# Antibody design against the dioxygenase LpxO

A phenylalanine on one strand of the target had a cluster of heavy-chain side chains gathered around it in the starting design. The target was LpxO, an Fe(2+)/alpha-ketoglutarate-dependent dioxygenase from Gammaproteobacteria, possibly represented here by a single domain. All structures and binding outcomes were predicted by computer, and none was measured.

Target sequence: MFATLPDGSRLPRHRDPYAGSLRFHLGLATPNDDRCFIEVDGQRYSWRDGEGVLFDETYIHYAENTSGENRLILFCDIERPMRYRWAQKS

Starting antibody Fv: VH: QVQLVESGGGLVKPGGSLRLSCVSSGFSISYQYMSWVRQAPGGGLEWVANILGPGGLDYYVDSVKGRFTSSRDNTKNSLFLQLNSLRAEDTGIYYCTRVSGGTMNWGQGTLVTVSS VL: DVVLTQSPLSLPVILGQPASISCRSSQSVVFGNEFTYLNWFQQRPGQSPRRLIYKASKRDSGVPERFSGSGSGTDFTLEISRVEAEDVGIYYCMQSILFRYTFGQGTKVEIK

Folding the sequences together gives this model.
Amino acid sequence: MFATLPDGSRLPRHRDPYAGSLRFHLGLATPNDDRCFIEVDGQRYSWRDGEGVLFDETYIHYAENTSGENRLILFCDIERPMRYRWAQKS
Amino acid sequence: QVQLVESGGGLVKPGGSLRLSCVSSGFSISYQYMSWVRQAPGGGLEWVANILGPGGLDYYVDSVKGRFTSSRDNTKNSLFLQLNSLRAEDTGIYYCTRVSGGTMNWGQGTLVTVSS
Amino acid sequence: DVVLTQSPLSLPVILGQPASISCRSSQSVVFGNEFTYLNWFQQRPGQSPRRLIYKASKRDSGVPERFSGSGSGTDFTLEISRVEAEDVGIYYCMQSILFRYTFGQGTKVEIK
């Protein structure tokens, strides 16, 4: 899925209750600028073109973009590695 | 310093197989958007595969779908491209590439020759 | 798919003079009316390609300011403000919209 974070946007502090997956972001067209970022559990990441990040949305997170440019990412949810998923491949 | 080093090219007959390697240094390949690009003997460039990250988010040019498969080994910081059922038109120099922000890196390339 | 047509295919140039290469796309390379996926690459003799321009007009890291890109929609231009000897090589435009990437035919730049 594609998501745009416009210049001047802020996503408020939030957490997602679903613990079955992790969130993957891939920078497609980003400002490449530290003023456009996500913070997850106190750790900040600023998107860069061609860089992926995997994070856990069940922690408190928020995002801001004050860079002057819009940000485009590809995102998807990746199922958490589970022991019995491994065991099911008999 | 960022480096990409391809290897594994060679001379094979049509229908043969090769496994190309791209050993990376100066960055972690984990979750990096990486690509394979090939250059035909006449100079034309073709984007062969886009390797977007974990979870099988790989894209291939139609002419190689089902024949070429990419994989990663994060412990060796290496990207691989398995080339199966090779054809004469697959002949070329194969480069791995990486984009990070406003920078794009290329390896030196590895030559694949498919000939009887 | 998106076809890129470069013009000219062969470009003799004079050192110290400007040079210009055109790239025309069969379809818009703008995603969501905002994100332009047009790139320019240079390949010097005997070297790997390198990216010069991305997003139509942004220079890659370490690319000299004499290279500039412009254009929108389907018509794009690469300009070299003052040609230097090391600018000899083949130049390609490339579109990268939606992961189905295509290159132009290339423009061979040679010193007269």

That phenylalanine, target F24, belonged to a largely hydrophobic set of strands bordered by polar loops. HC and LC denote the antibody's heavy and light chains, each numbered sequentially rather than by an antibody scheme.

## 1. HC Y31V

Due to HC Y31V, the predicted interaction was undermined. In CDR-H1, the tyrosine had rested against target F24, G52 and L54 and made a backbone hydrogen bond with G52. The mutant had no reliable pose, perhaps because valine could not cover that patch as a ring did.

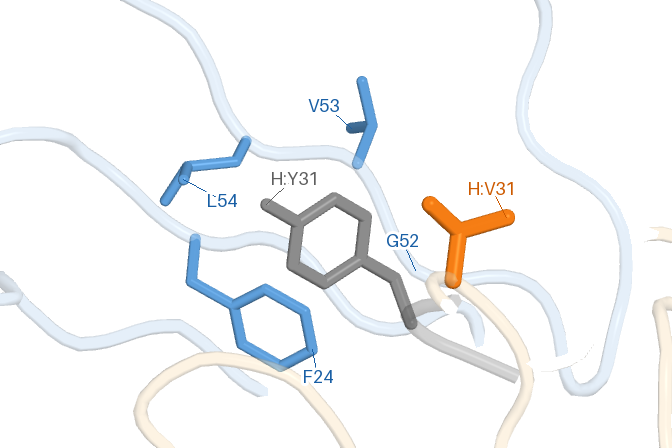
HC Y31V on the earlier pose near target F24, G52 and L54, with the old side chain gray, the new one orange and target residues blue. Throughout, dashed lines are the polar contacts of just the one model drawn; a bond that most other predictions lack is treated as absent in the text.

## 2. HC L57V and LC F35S

For HC L57V with LC F35S, the model expected binding to fall, and it found no convincing placement. HC L57 in CDR-H2 had touched target F24, while LC F35 in CDR-L1 had nestled among target T4, A29, N70, R71 and L72. Losing that well-surrounded ring seemed the likelier cause, though neither mutation was tested alone.

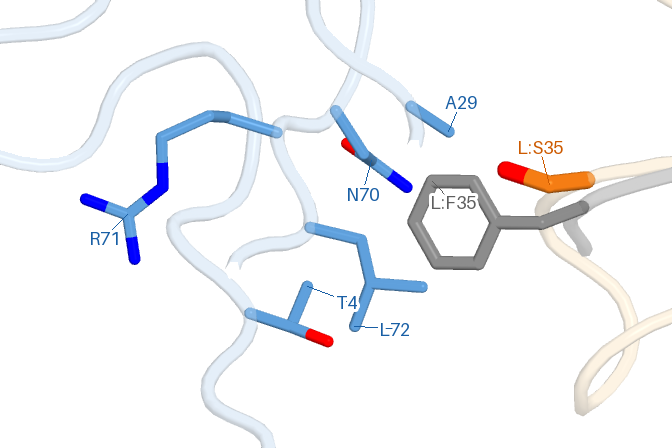
LC F35S on the earlier pose, with target T4, A29, N70, R71 and L72.

## 3. HC G101K

Introducing HC G101K sharply lowered predicted binding. This CDR-H3 glycine had hydrogen-bonded to target D49, backbone to backbone. Lysine might seem a natural partner for aspartate, but the complex could no longer be modelled with confidence. The close approach probably needed glycine's small size or conformational freedom.

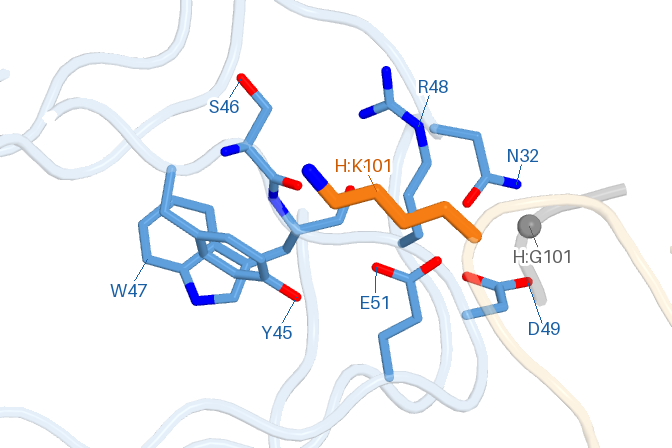
HC G101K on the earlier pose, with target R48, D49 and E51.

## 4. LC E34T

The LC E34T variant was predicted to keep roughly the affinity of the running best. In CDR-L1, glutamate's hydrogen bond to target N70 gave way to threonine packing against the same residue, and HC L57 lost touch with target F24. Neither lost contact appeared essential. The starting design remained the running best.

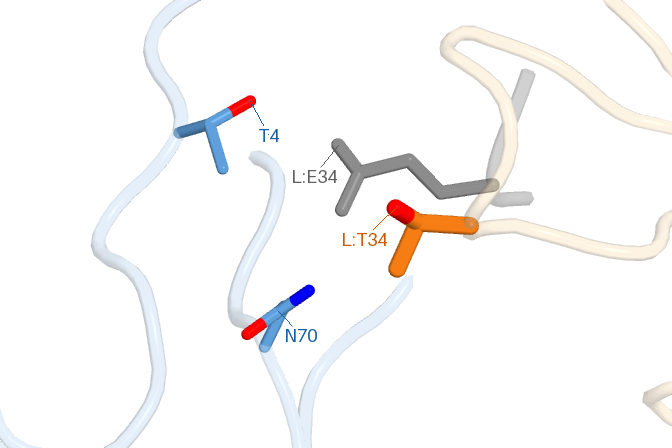
LC E34T beside target T4 and N70.

## 5. HC S100W

The outcome of HC S100W for predicted engagement of the target was essentially no change. Like serine, tryptophan hydrogen-bonded to target E51 from CDR-H3, and it also leaned against target R48 and E51. The position evidently had room for bulk, but the extra contact brought no clear benefit and the mutation was not kept.

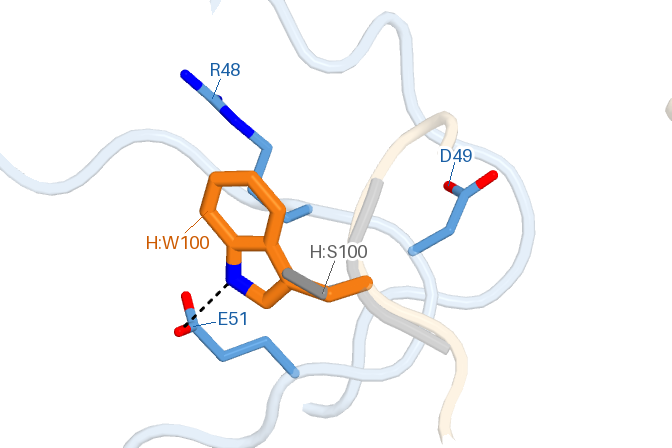
HC S100W beside target R48, D49 and E51.

## 6. HC Y31R

Variant HC Y31R led to a large loss of predicted affinity. No dependable pose replaced the one in which tyrosine lay on target F24, G52 and L54. Arginine had the length valine lacked, but brought charge to a nonpolar patch. Together, the two results suggested a preference for a broad, uncharged ring.

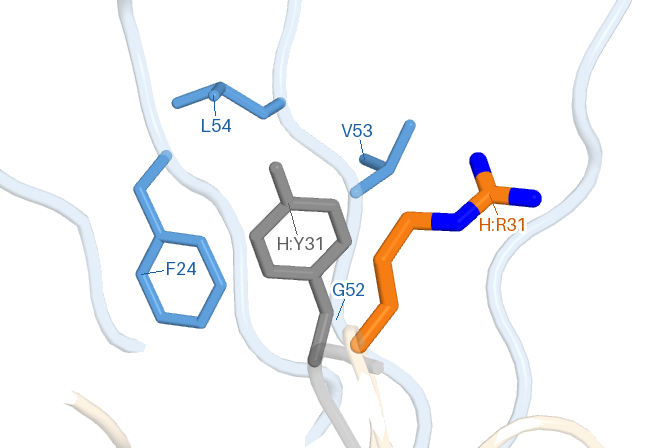
HC Y31R on the earlier pose, with target F24, G52 and L54.

## 7. HC Y33F, HC P54S and LC F31Y

Due to HC Y33F, HC P54S and LC F31Y together, the predicted interaction was reinforced, giving a new running best. HC F33 in CDR-H1 kept the packing and backbone hydrogen bond at target G50 and reached target L26, a suitable neighbour for a ring without a hydroxyl. HC S54 in CDR-H2 retained target F24 but lost I78, while LC Y31 in CDR-L1 still lay against target F2 and L72.

Elsewhere, HC Q32 gained a hydrogen bond to the target G52 backbone, and HC L57 left target F24. This design alone could not show which mutation helped.

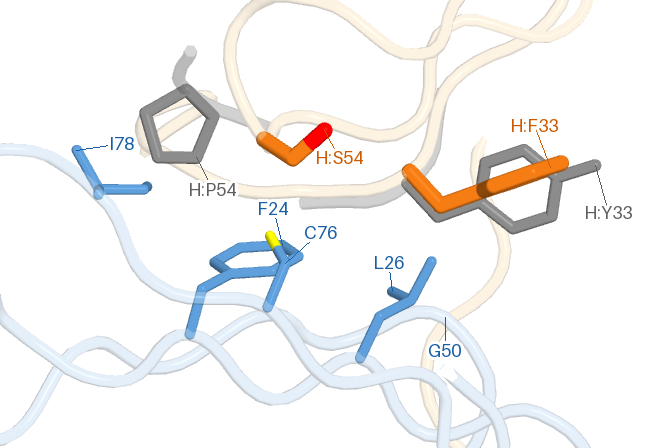
HC Y33F and HC P54S, with target F24, L26, G50 and I78.

## 8. LC Y31M, LC Y37K and LC K55W

For LC Y31M, Y37K and K55W combined, the model expected binding to fall steeply and settled on no trustworthy pose. LC Y31 had covered target F2 and L72, and LC Y37, also in CDR-L1, had touched target A29. LC K55 in CDR-L2 had contacted target A29, hydrogen-bonded to the T30 backbone and formed a salt bridge with D49. Removing that charge pair, placing lysine near nonpolar residues and losing a ring could each have contributed.

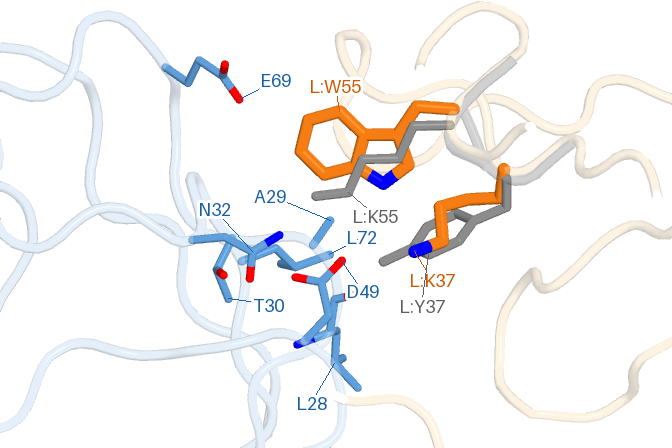
LC K55W and LC Y37K on the earlier pose, with target A29, T30, D49 and L72.

## 9. HC S54Y, HC G101K and LC Y31P

Introducing HC S54Y, HC G101K and LC Y31P greatly lowered predicted binding and left the placement uncertain. The original residues had met target F24, the D49 backbone, and F2 and L72, respectively. Since HC G101K had been very damaging alone, it could account for this result, which said little about the other two mutations.

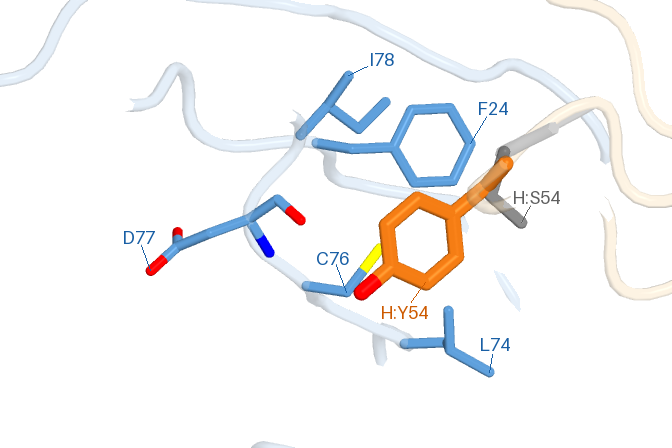
HC S54Y on the earlier pose, with target F24, C76 and I78.

## 10. HC S54P

The HC S54P variant was expected to match the running best in affinity, and serine stayed. Proline regained target I78 alongside F24, while other contacts shuffled: HC Q32 switched from target G52 to G50, HC V99 left target G50, and LC F99 traded target L74 for F2. This reversion suggested that design 7 owed its gain to HC Y33F, LC F31Y or both.

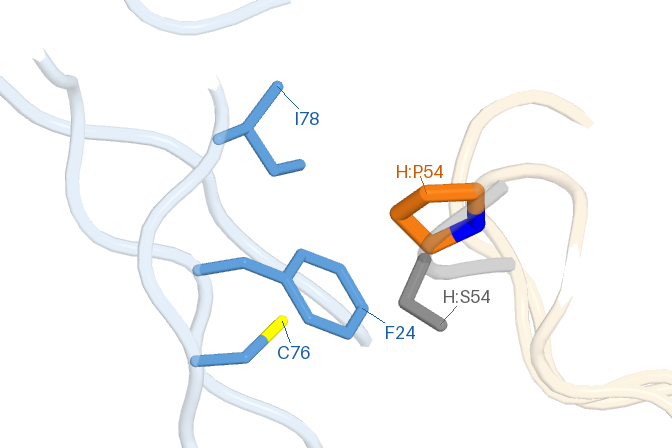
HC S54P beside target F24, C76 and I78.

## 11. HC G102N and LC Y54H

The outcome of HC G102N with LC Y54H was an improvement in predicted engagement, and both entered the running best. In CDR-H3, glycine had only grazed target N32, whereas asparagine packed against it and formed a hydrogen bond, as two amides readily can. LC 54, a framework position, stayed at the fringe of target N32 and D49. LC Y37 also picked up target L28, and LC F99 reached target F2. The asparagine offered the clearer explanation, but its effect was not isolated.

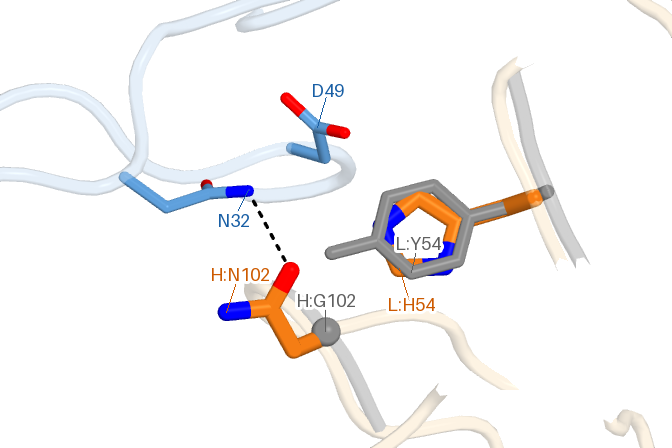
HC G102N and LC Y54H, with target N32 and D49.

## 12. HC V99H

Variant HC V99H led to a loss of predicted affinity. Valine in CDR-H3 had fitted against target D49 and G50, but histidine kept only D49. A compact nonpolar side chain probably suited this spot better than a larger polar ring. The missing contact was unlikely to be the whole reason, since design 10 had shed it without penalty.

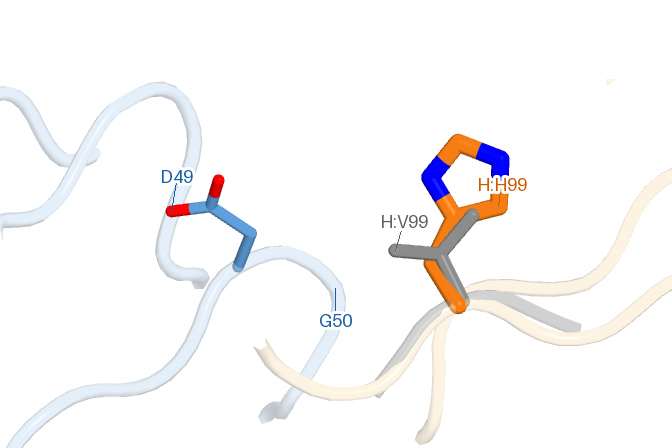
HC V99H beside target D49 and G50.

## 13. HC L52R, HC S100V and LC Y31A

Due to HC L52R, HC S100V and LC Y31A, the predicted interaction was severely undermined, and no credible pose emerged. Arginine replaced a CDR-H2 leucine that had rested on target L26, valine could not supply serine's side-chain hydrogen bond to target E51, and alanine removed the ring over target F2 and L72. Each was a plausible cost, but their shares could not be separated.

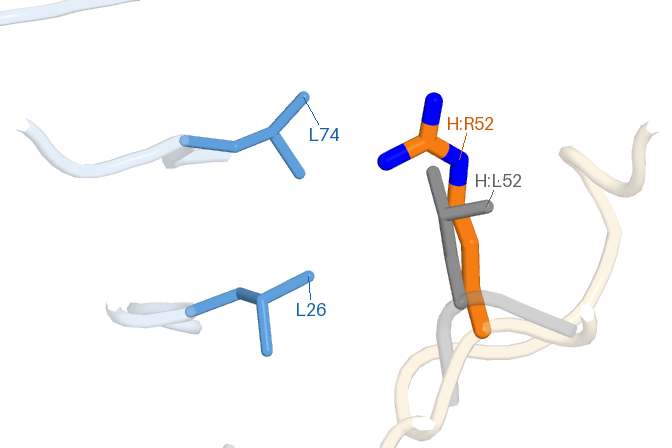
HC L52R on the earlier pose, with target L26 and L74.

## 14. LC Y37F

For LC Y37F, the model expected binding to rise, and this became the running best. Both rings sat against target L28, A29 and L72, so the contacts did not explain the gain. One possibility was that this nonpolar pocket poorly accommodated tyrosine's hydroxyl, a group that is costly to bury without a partner.

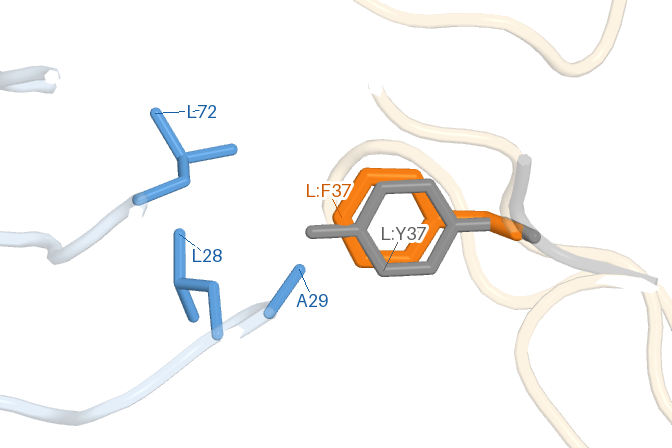
LC Y37F beside target L28, A29 and L72.

## 15. LC L98D and LC F99I

Introducing LC L98D and LC F99I markedly lowered predicted binding. In CDR-L3, leucine had touched target F2, and phenylalanine had spanned target F2, L26, L28 and L74. Neither replacement held a stable contact, although HC Y31 gained packing on target G52. Aspartate's charge and isoleucine's shorter reach both seemed ill suited to this hydrophobic surface.

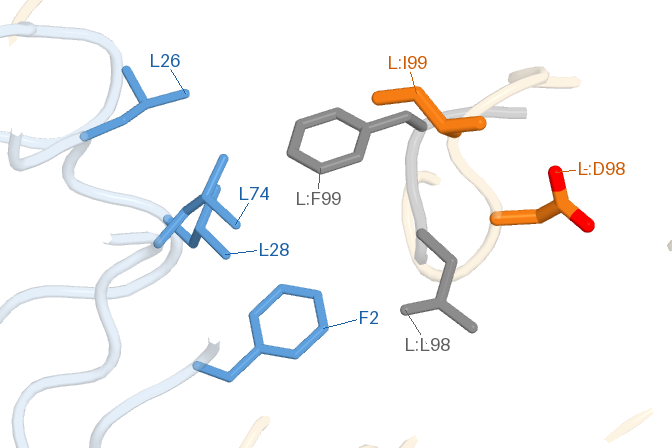
LC F99I and LC L98D, with target F2, L26, L28 and L74.

## What the predictions favored

Design 14 was the best overall, with a confidently modelled interface and far better predicted binding than the start. It carried HC Y33F, P54S and G102N, and LC F31Y, Y37F and Y54H.

Final antibody Fv: VH: QVQLVESGGGLVKPGGSLRLSCVSSGFSISYQFMSWVRQAPGGGLEWVANILGSGGLDYYVDSVKGRFTSSRDNTKNSLFLQLNSLRAEDTGIYYCTRVSGNTMNWGQGTLVTVSS VL: DVVLTQSPLSLPVILGQPASISCRSSQSVVYGNEFTFLNWFQQRPGQSPRRLIHKASKRDSGVPERFSGSGSGTDFTLEISRVEAEDVGIYYCMQSILFRYTFGQGTKVEIK

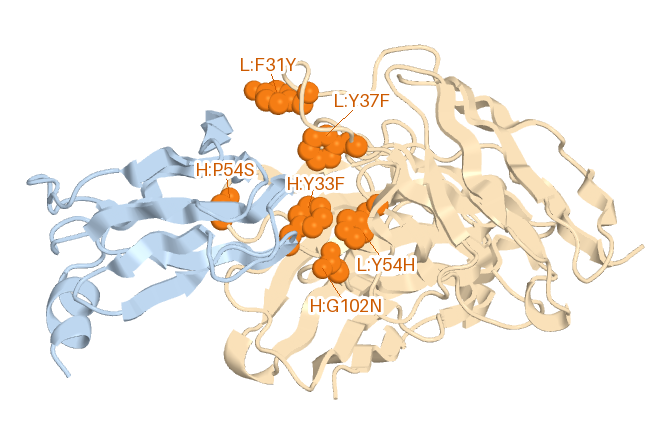
The final complex, with the target pale blue, the antibody pale orange and side chains that differ from the start as orange spheres.

The predictions favored aromatic coverage of the target's hydrophobic strands: HC Y31 at target L54, HC F33 at target L26, and LC Y31, F35, F37 and F99 across target F2, L26, L28, A29, L72 and L74. Single mutations supported tyrosine at HC 31 and phenylalanine at LC 37. Evidence for the other rings, and for nonpolar LC L98, came from combined changes.

Around target D49, the favored arrangement was compact HC V99, glycine at HC 101 and a positive charge at LC 55. Hydrogen bonds from HC S100 to target E51 and from HC N102 to target N32 completed the polar border. HC 54, HC 100 and LC 34 each tolerated an alternative. The changes to avoid, by these predictions, were shrinking the interface rings, putting charge against the hydrophobic strands, and crowding the close approach to target D49 and G50.